# Design review: a minibinder against gp17

The target is the tail completion protein gp17 from Bacillaceae.

Target sequence: MDSLDMFYQALKADPYISEQVGPRIKYYEYPESGDVDKPYMVLEEIAPSEPGSYADGTWLTLSVFVHVEIWSPNRTTTRLLAEKVRDHIWDTFKIRQVGGLTEYDNEVFRDARRYQGSVYREDLDQL

Starting binder sequence: MSKEEKKKARNRRFRKMSQATVAMDYILWLRKNRPGLSEDEIVKTASERKGVSEDEARMFYRLLAEGISIKEIMEGLKEEAGIEVIDVYFP

All structures and effects on binding described here are computed estimates, untested by experiment.

## 1. S18A

S18A: predicted binding holds steady versus the parent sequence, here the starting binder. In the binder's first helix, S18 hydrogen-bonds to target E69 and R110, whereas alanine only grazes these residues and H67. The hydroxyl seems to contribute little net benefit in this setting. The edit is not kept.

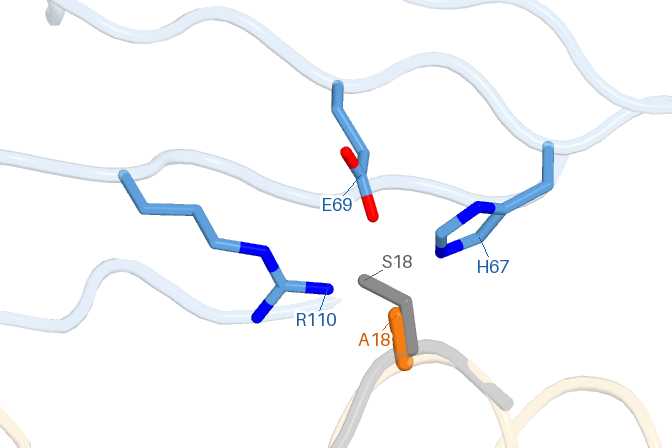
S18A near target H67, E69 and R110, with the old side chain in gray, the new one in orange and target residues in blue. Here and below, any dashes link polar atoms that lie close in one sampled model; the text counts only contacts that most of the models share.

## 2. T21G/D25S

This mutant carries T21G/D25S, which appears in the model to enhance binding. In the first helix, T21 only brushes target R114, and glycine makes no lasting contact. S25 still rests against target I46 and F65 but replaces aspartate's salt bridge to R114 with a hydrogen bond. Smaller residues may let the helix sit more comfortably, though neither edit can be credited alone. This becomes the parent sequence.

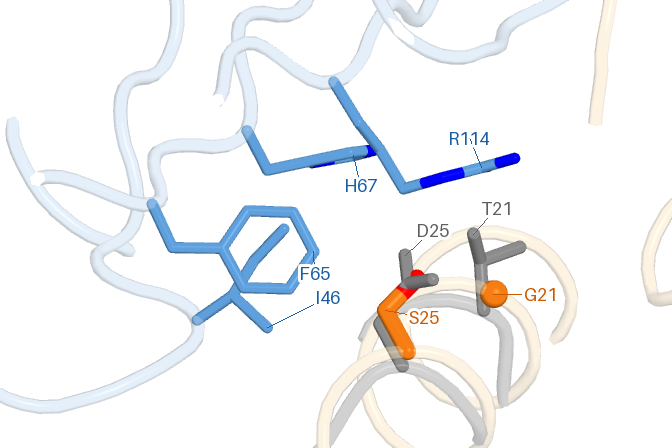
T21G/D25S with target I46, F65, H67 and R114.

## 3. W29Y/Y89K

The computed verdict on W29Y/Y89K is detrimental. Binder Y29 keeps tryptophan's contacts with target A47 and F65 and hydrogen-bonds to E50, but loses P48. In the binder's tail, Y89 lies against target G100, L101 and R113, pairs with the G100 backbone, and hydrogen-bonds to T102, D111 and R113. Lysine sustains none of this, making it the likelier culprit, although the edits are not separated. Both are dropped.

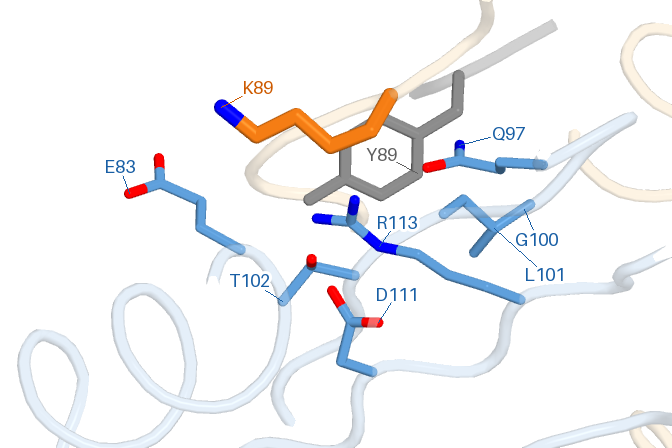
Y89K with target E83, Q97, G100, L101, T102, D111 and R113.

## 4. Y26I/Y89E

For the Y26I/Y89E mutant, predicted affinity declines sharply. The edits remove the first-helix ring that covers target I46 and A47, along with the tail ring beside target G100, L101 and R113. The model cannot place this binder reliably, so the new contacts are unknown and either edit could be responsible. Neither is kept.

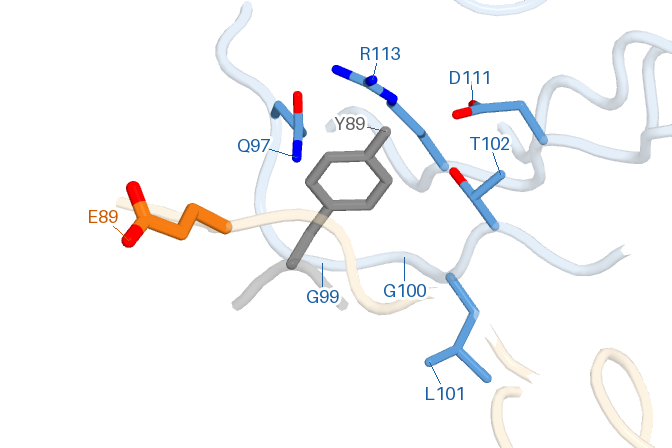
Y89E with target Q97, G99, G100, L101, T102, D111 and R113.

## 5. E84F

After E84F, the binder is expected to hold the target more loosely than the parent sequence does. Both residues, in the binder's short strand, pair with the backbone of target Y104 and lie against that residue. The contacts do not explain the decline, and the edit is dropped.

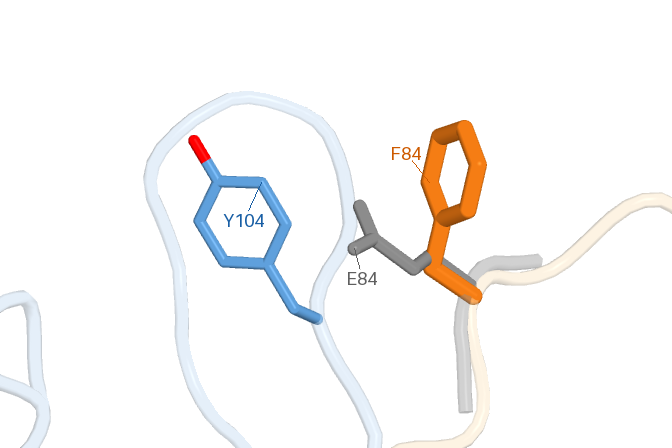
E84F beside target Y104.

## 6. S25Q

S25Q: modeled binding deteriorates versus the parent sequence. Glutamine leans on target R114 but gives up serine's hydrogen bond to it and the contacts with I46 and F65. Neighboring binder Y26 also loses target I46, suggesting that the longer side chain fits poorly under the helix. Serine stays.

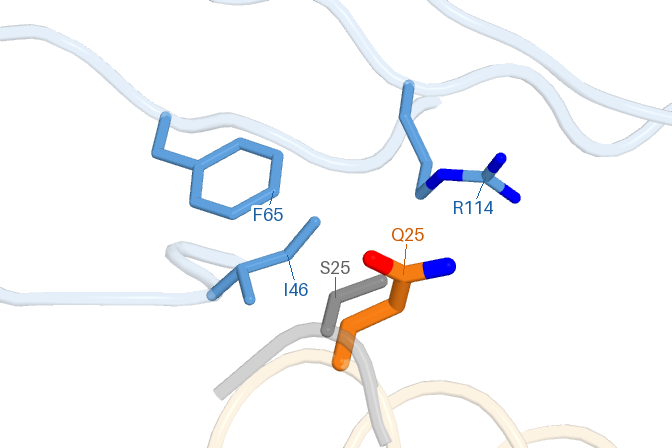
S25Q with target I46, F65 and R114.

## 7. S18T

The edit modeled here is S18T, and it appears to impair binding. Threonine preserves the hydrogen bonds to target E69 and R110 and adds contact with H67. Since the polar bonds survive, the branched side chain may be too bulky for this spot. It is not carried forward.

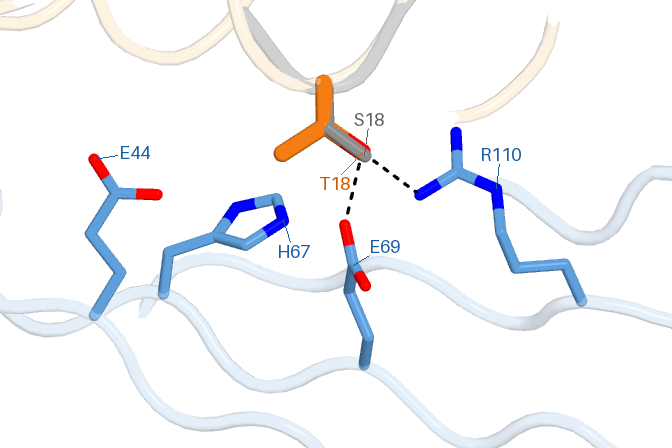
S18T with target E44, H67, E69 and R110.

## 8. S25I

For S25I, the prediction is unfavorable. Isoleucine touches target I46, F65 and R114 but cannot supply serine's hydrogen bond to R114. Together with S25Q, this suggests that a small polar residue suits the site better than a larger one, even beside hydrophobic target residues. The parent sequence is unchanged.

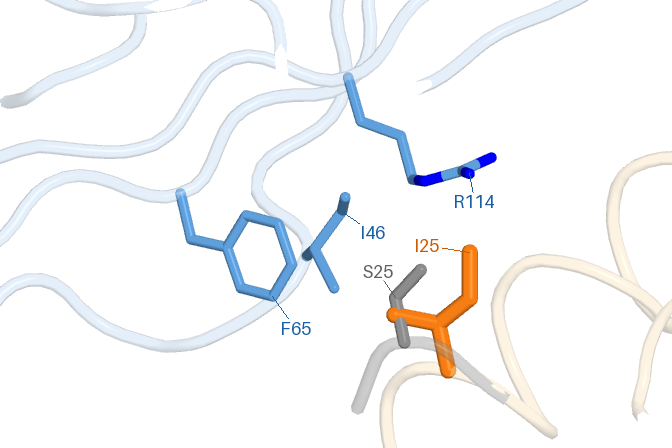
S25I with target I46, F65 and R114.

## 9. F14M/E84Y

For the F14M/E84Y mutant, computed affinity holds steady. In the first helix, methionine retains phenylalanine's contacts with target W71, E103, Y104, D105 and R110, adds V108, and hydrogen-bonds to R110 through its own backbone. Binder Y84 keeps the backbone pairing with target Y104 but no longer nestles against it. The edits could each be neutral or could offset one another, and neither is kept.

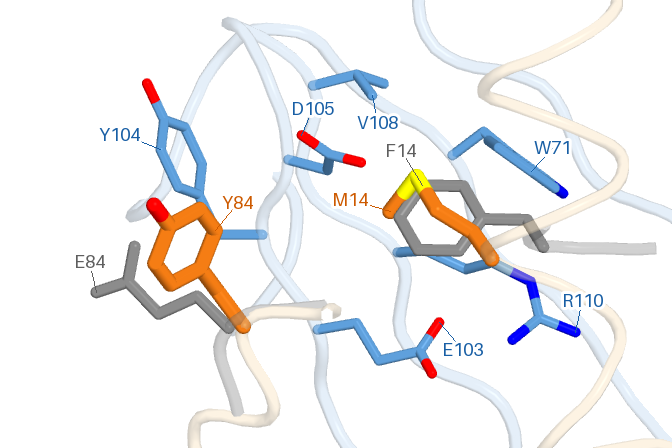
F14M/E84Y with target W71, E103, Y104, D105, V108 and R110.

## 10. D87W

After D87W, the binder is predicted to hold on about as tightly as the parent sequence does. Tryptophan in the tail loses aspartate's backbone pairing with target T102 and only skims that residue. Binder Y89 also loses its hydrogen bond to T102 and its packing against G100. Why these losses cost so little is unclear. The edit is dropped.

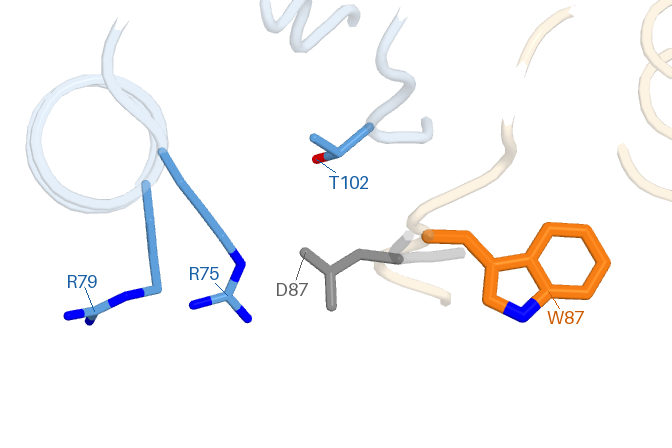
D87W with target R75, R79 and T102.

## 11. Y26D

Y26D: predicted binding deteriorates severely versus the parent sequence, and no reliable bound arrangement emerges. A short, charged side chain is probably a poor substitute for a ring covering the nonpolar target residues I46 and A47. This single edit points to Y26 as an anchor, consistent with Y26I/Y89E. Tyrosine stays.

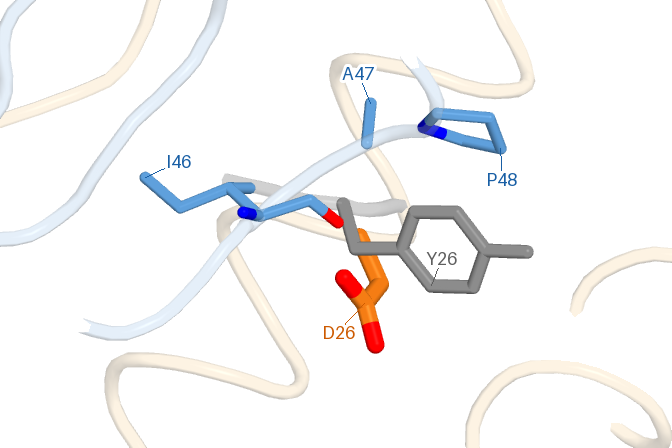
Y26D laid onto the earlier design's pose, with target I46, A47 and P48.

## 12. S18A

This mutant revisits S18A, now alongside T21G/D25S, and it appears to enhance modeled binding greatly. Alanine gives up the hydrogen bonds to target E69 and R110 and sits lightly against H67, L101 and A112. Nearby contacts reorganize: binder R10 forms a salt bridge with target D105, binder R13 forms one with target E103, and binder N11 hydrogen-bonds to target R110.

The same edit made no clear difference in the starting binder, so its value seems to depend on context. Small residues at 18, 21 and 25 may together let the helix settle differently. This becomes the parent sequence.

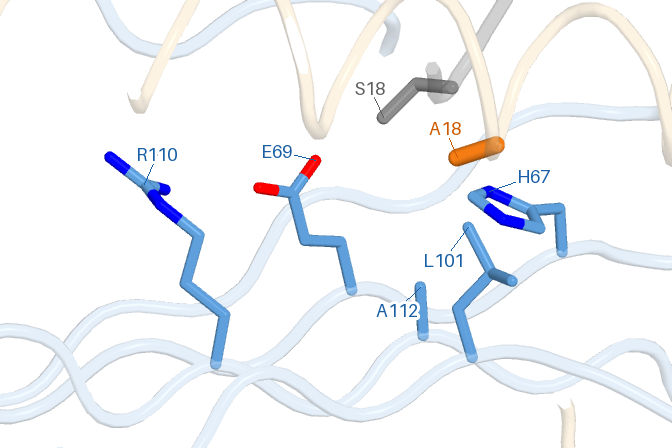
S18A with target H67, E69, L101, R110 and A112.

## 13. R13E

The computed verdict on R13E is strongly detrimental. Binder R13 forms a salt bridge with target E103, while glutamate finds no stable partner. Reversing the charge probably turns attraction into repulsion near the target's acidic E103 and D105. Arginine stays.

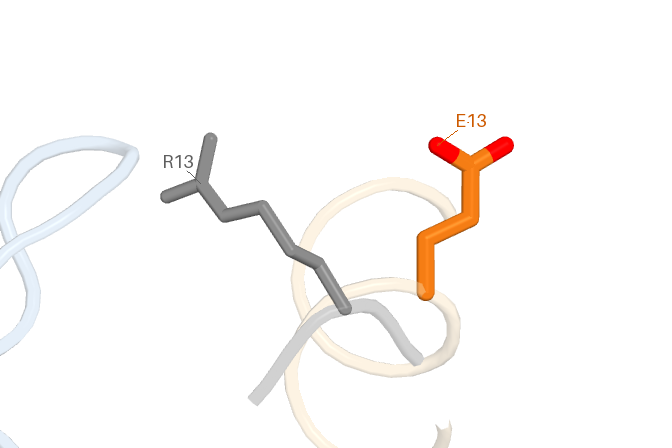
R13E, with the old binder laid onto the new pose and no target residue close enough to be drawn.

## 14. F14M

For the F14M mutant, predicted affinity falls steeply. In the current parent sequence, F14 sits among target E69, L101, T102, E103, R110 and A112. Methionine instead touches W71, E103, D105 and V108, and the three polar links gained with S18A disappear. It was tolerated alongside E84Y earlier, so the rearranged site may depend more on a flat, rigid ring. The edit is dropped.

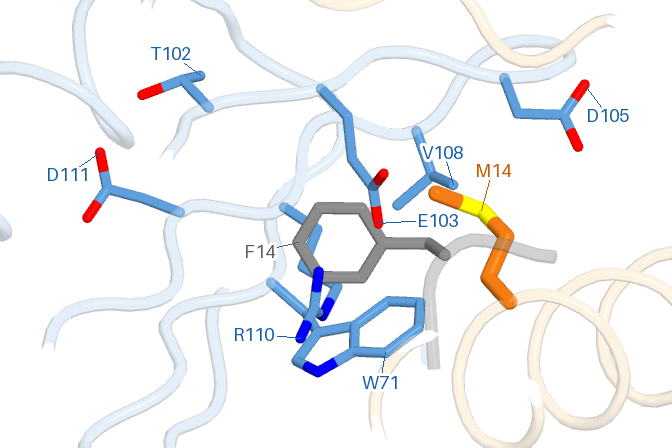
F14M with target W71, T102, E103, D105, V108, R110 and D111.

## 15. F14L

After F14L, the binder is expected to hold on far more loosely than the parent sequence does. Leucine rests only against target W71 and D105, leaving the phenylalanine site, and the same links from binder R10, N11 and R13 are lost. Hydrophobicity alone seems insufficient here. Phenylalanine stays.

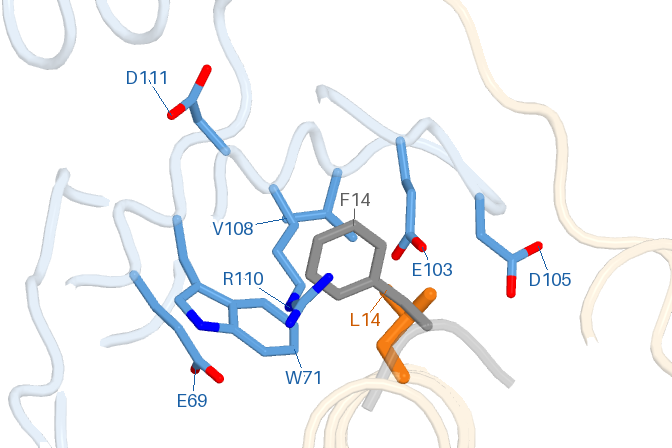
F14L with target E69, W71, E103, D105, V108, R110 and D111.

## 16. R34Y/V88T

R34Y/V88T: modeled binding deteriorates greatly versus the parent sequence. In the loop after the first helix, tyrosine replaces arginine's salt bridge to target E50 with a hydrogen bond. In the tail, T88 only grazes target G100 and L101, as valine does. The distant links gained with S18A also vanish. Losing the charge pair may matter, but this mutant cannot isolate it. It is not carried forward.

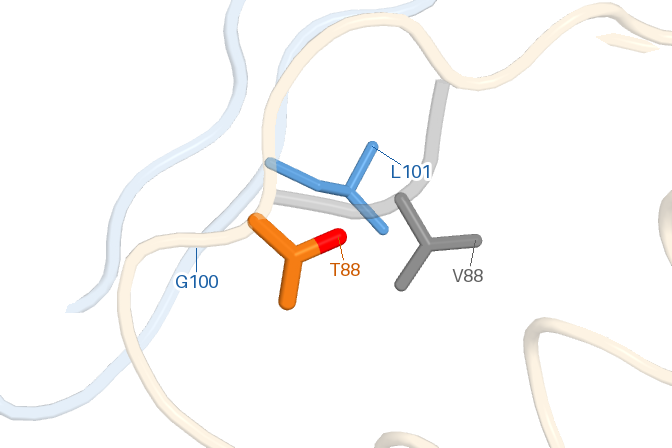
V88T near target G100 and L101, with the old binder laid onto the new pose.

## 17. L28Q/V88T

The model here carries L28Q/V88T, which appears to impair binding severely. Neither leucine nor glutamine at binder position 28 makes lasting target contact, and T88 again only brushes target G100 and L101. The links gained with S18A are lost once more. Local contacts do not explain this, though L28 might support the binder's own fold. Both edits are dropped.

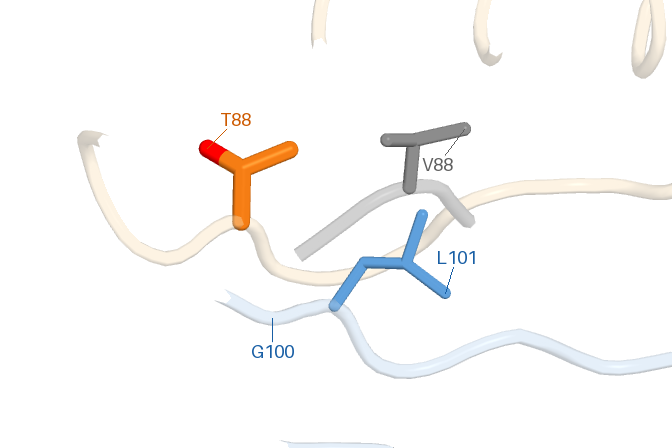
V88T beside target G100 and L101, with the old binder laid onto the new pose.

## 18. V88T

For V88T alone, the prediction is beneficial. The pose shifts, and threonine leaves valine's glancing contacts to rest against target R96 and hydrogen-bond to the backbone of target V98. The binder's strand pairing moves too: D87 releases target T102, E84 pairs with it instead, and I86 pairs with target G100.

The added hydroxyl may stabilize this new alignment. The two preceding declines therefore probably arise from R34Y and L28Q, alone or in combination with V88T. The edit is kept.

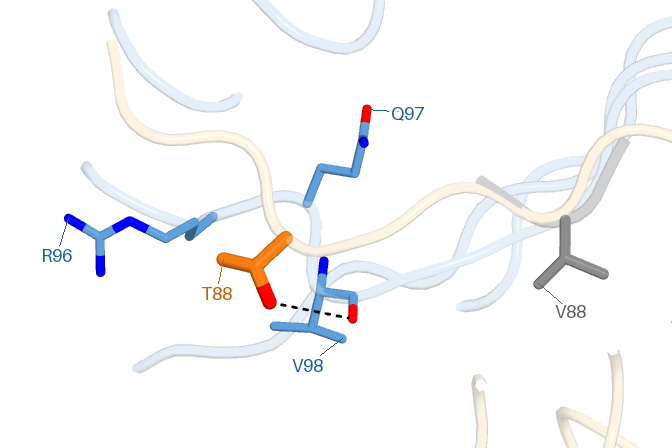
V88T with target R96, Q97 and V98, the old binder laid onto the new pose.

## The resulting design

The best design is S18A/T21G/D25S/V88T. It has a confidently modeled interface and is predicted to bind far better than the starting binder.

Final sequence: MSKEEKKKARNRRFRKMAQAGVAMSYILWLRKNRPGLSEDEIVKTASERKGVSEDEARMFYRLLAEGISIKEIMEGLKEEAGIEVIDTYFP

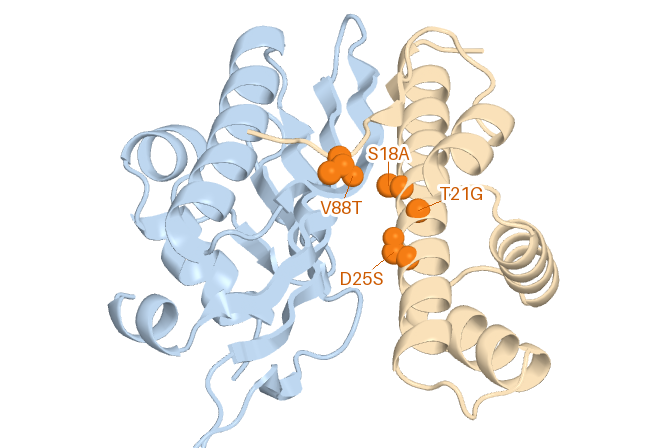
The whole final complex, with the target in pale blue, the binder in pale orange and side chains that differ from the start as orange spheres.

## What this target wants from a binder

The predictions favor a helix with aromatic anchors and small residues between them. Binder F14 fills a site around target W71, L101, R110 and A112, Y26 covers target I46 and A47, and W29 lies across target A47, P48 and F65, though W29 is never tested alone. Alanine at 18, glycine at 21 and serine at 25 work well as a set, with serine hydrogen-bonding to target R114.

The models also favor positive charge opposite the target's acidic residues: binder R10 and R13 at E103 and D105, and binder R34 at E50. At the binder's tail, they favor backbone pairing from E84, I86 and Y89 to target T102, G100 and Q97, respectively, with a small polar residue at 88 reaching target V98.

The predictions argue against larger residues at 18 or 25, acids at 13 or 26, phenylalanine at 84, and methionine or leucine at 14 in the rearranged helix. L28, R34 and Y89 are safer left alone, although the evidence comes only from paired edits. An edit set aside in one context, as S18A and V88T are, can still improve predicted binding in another.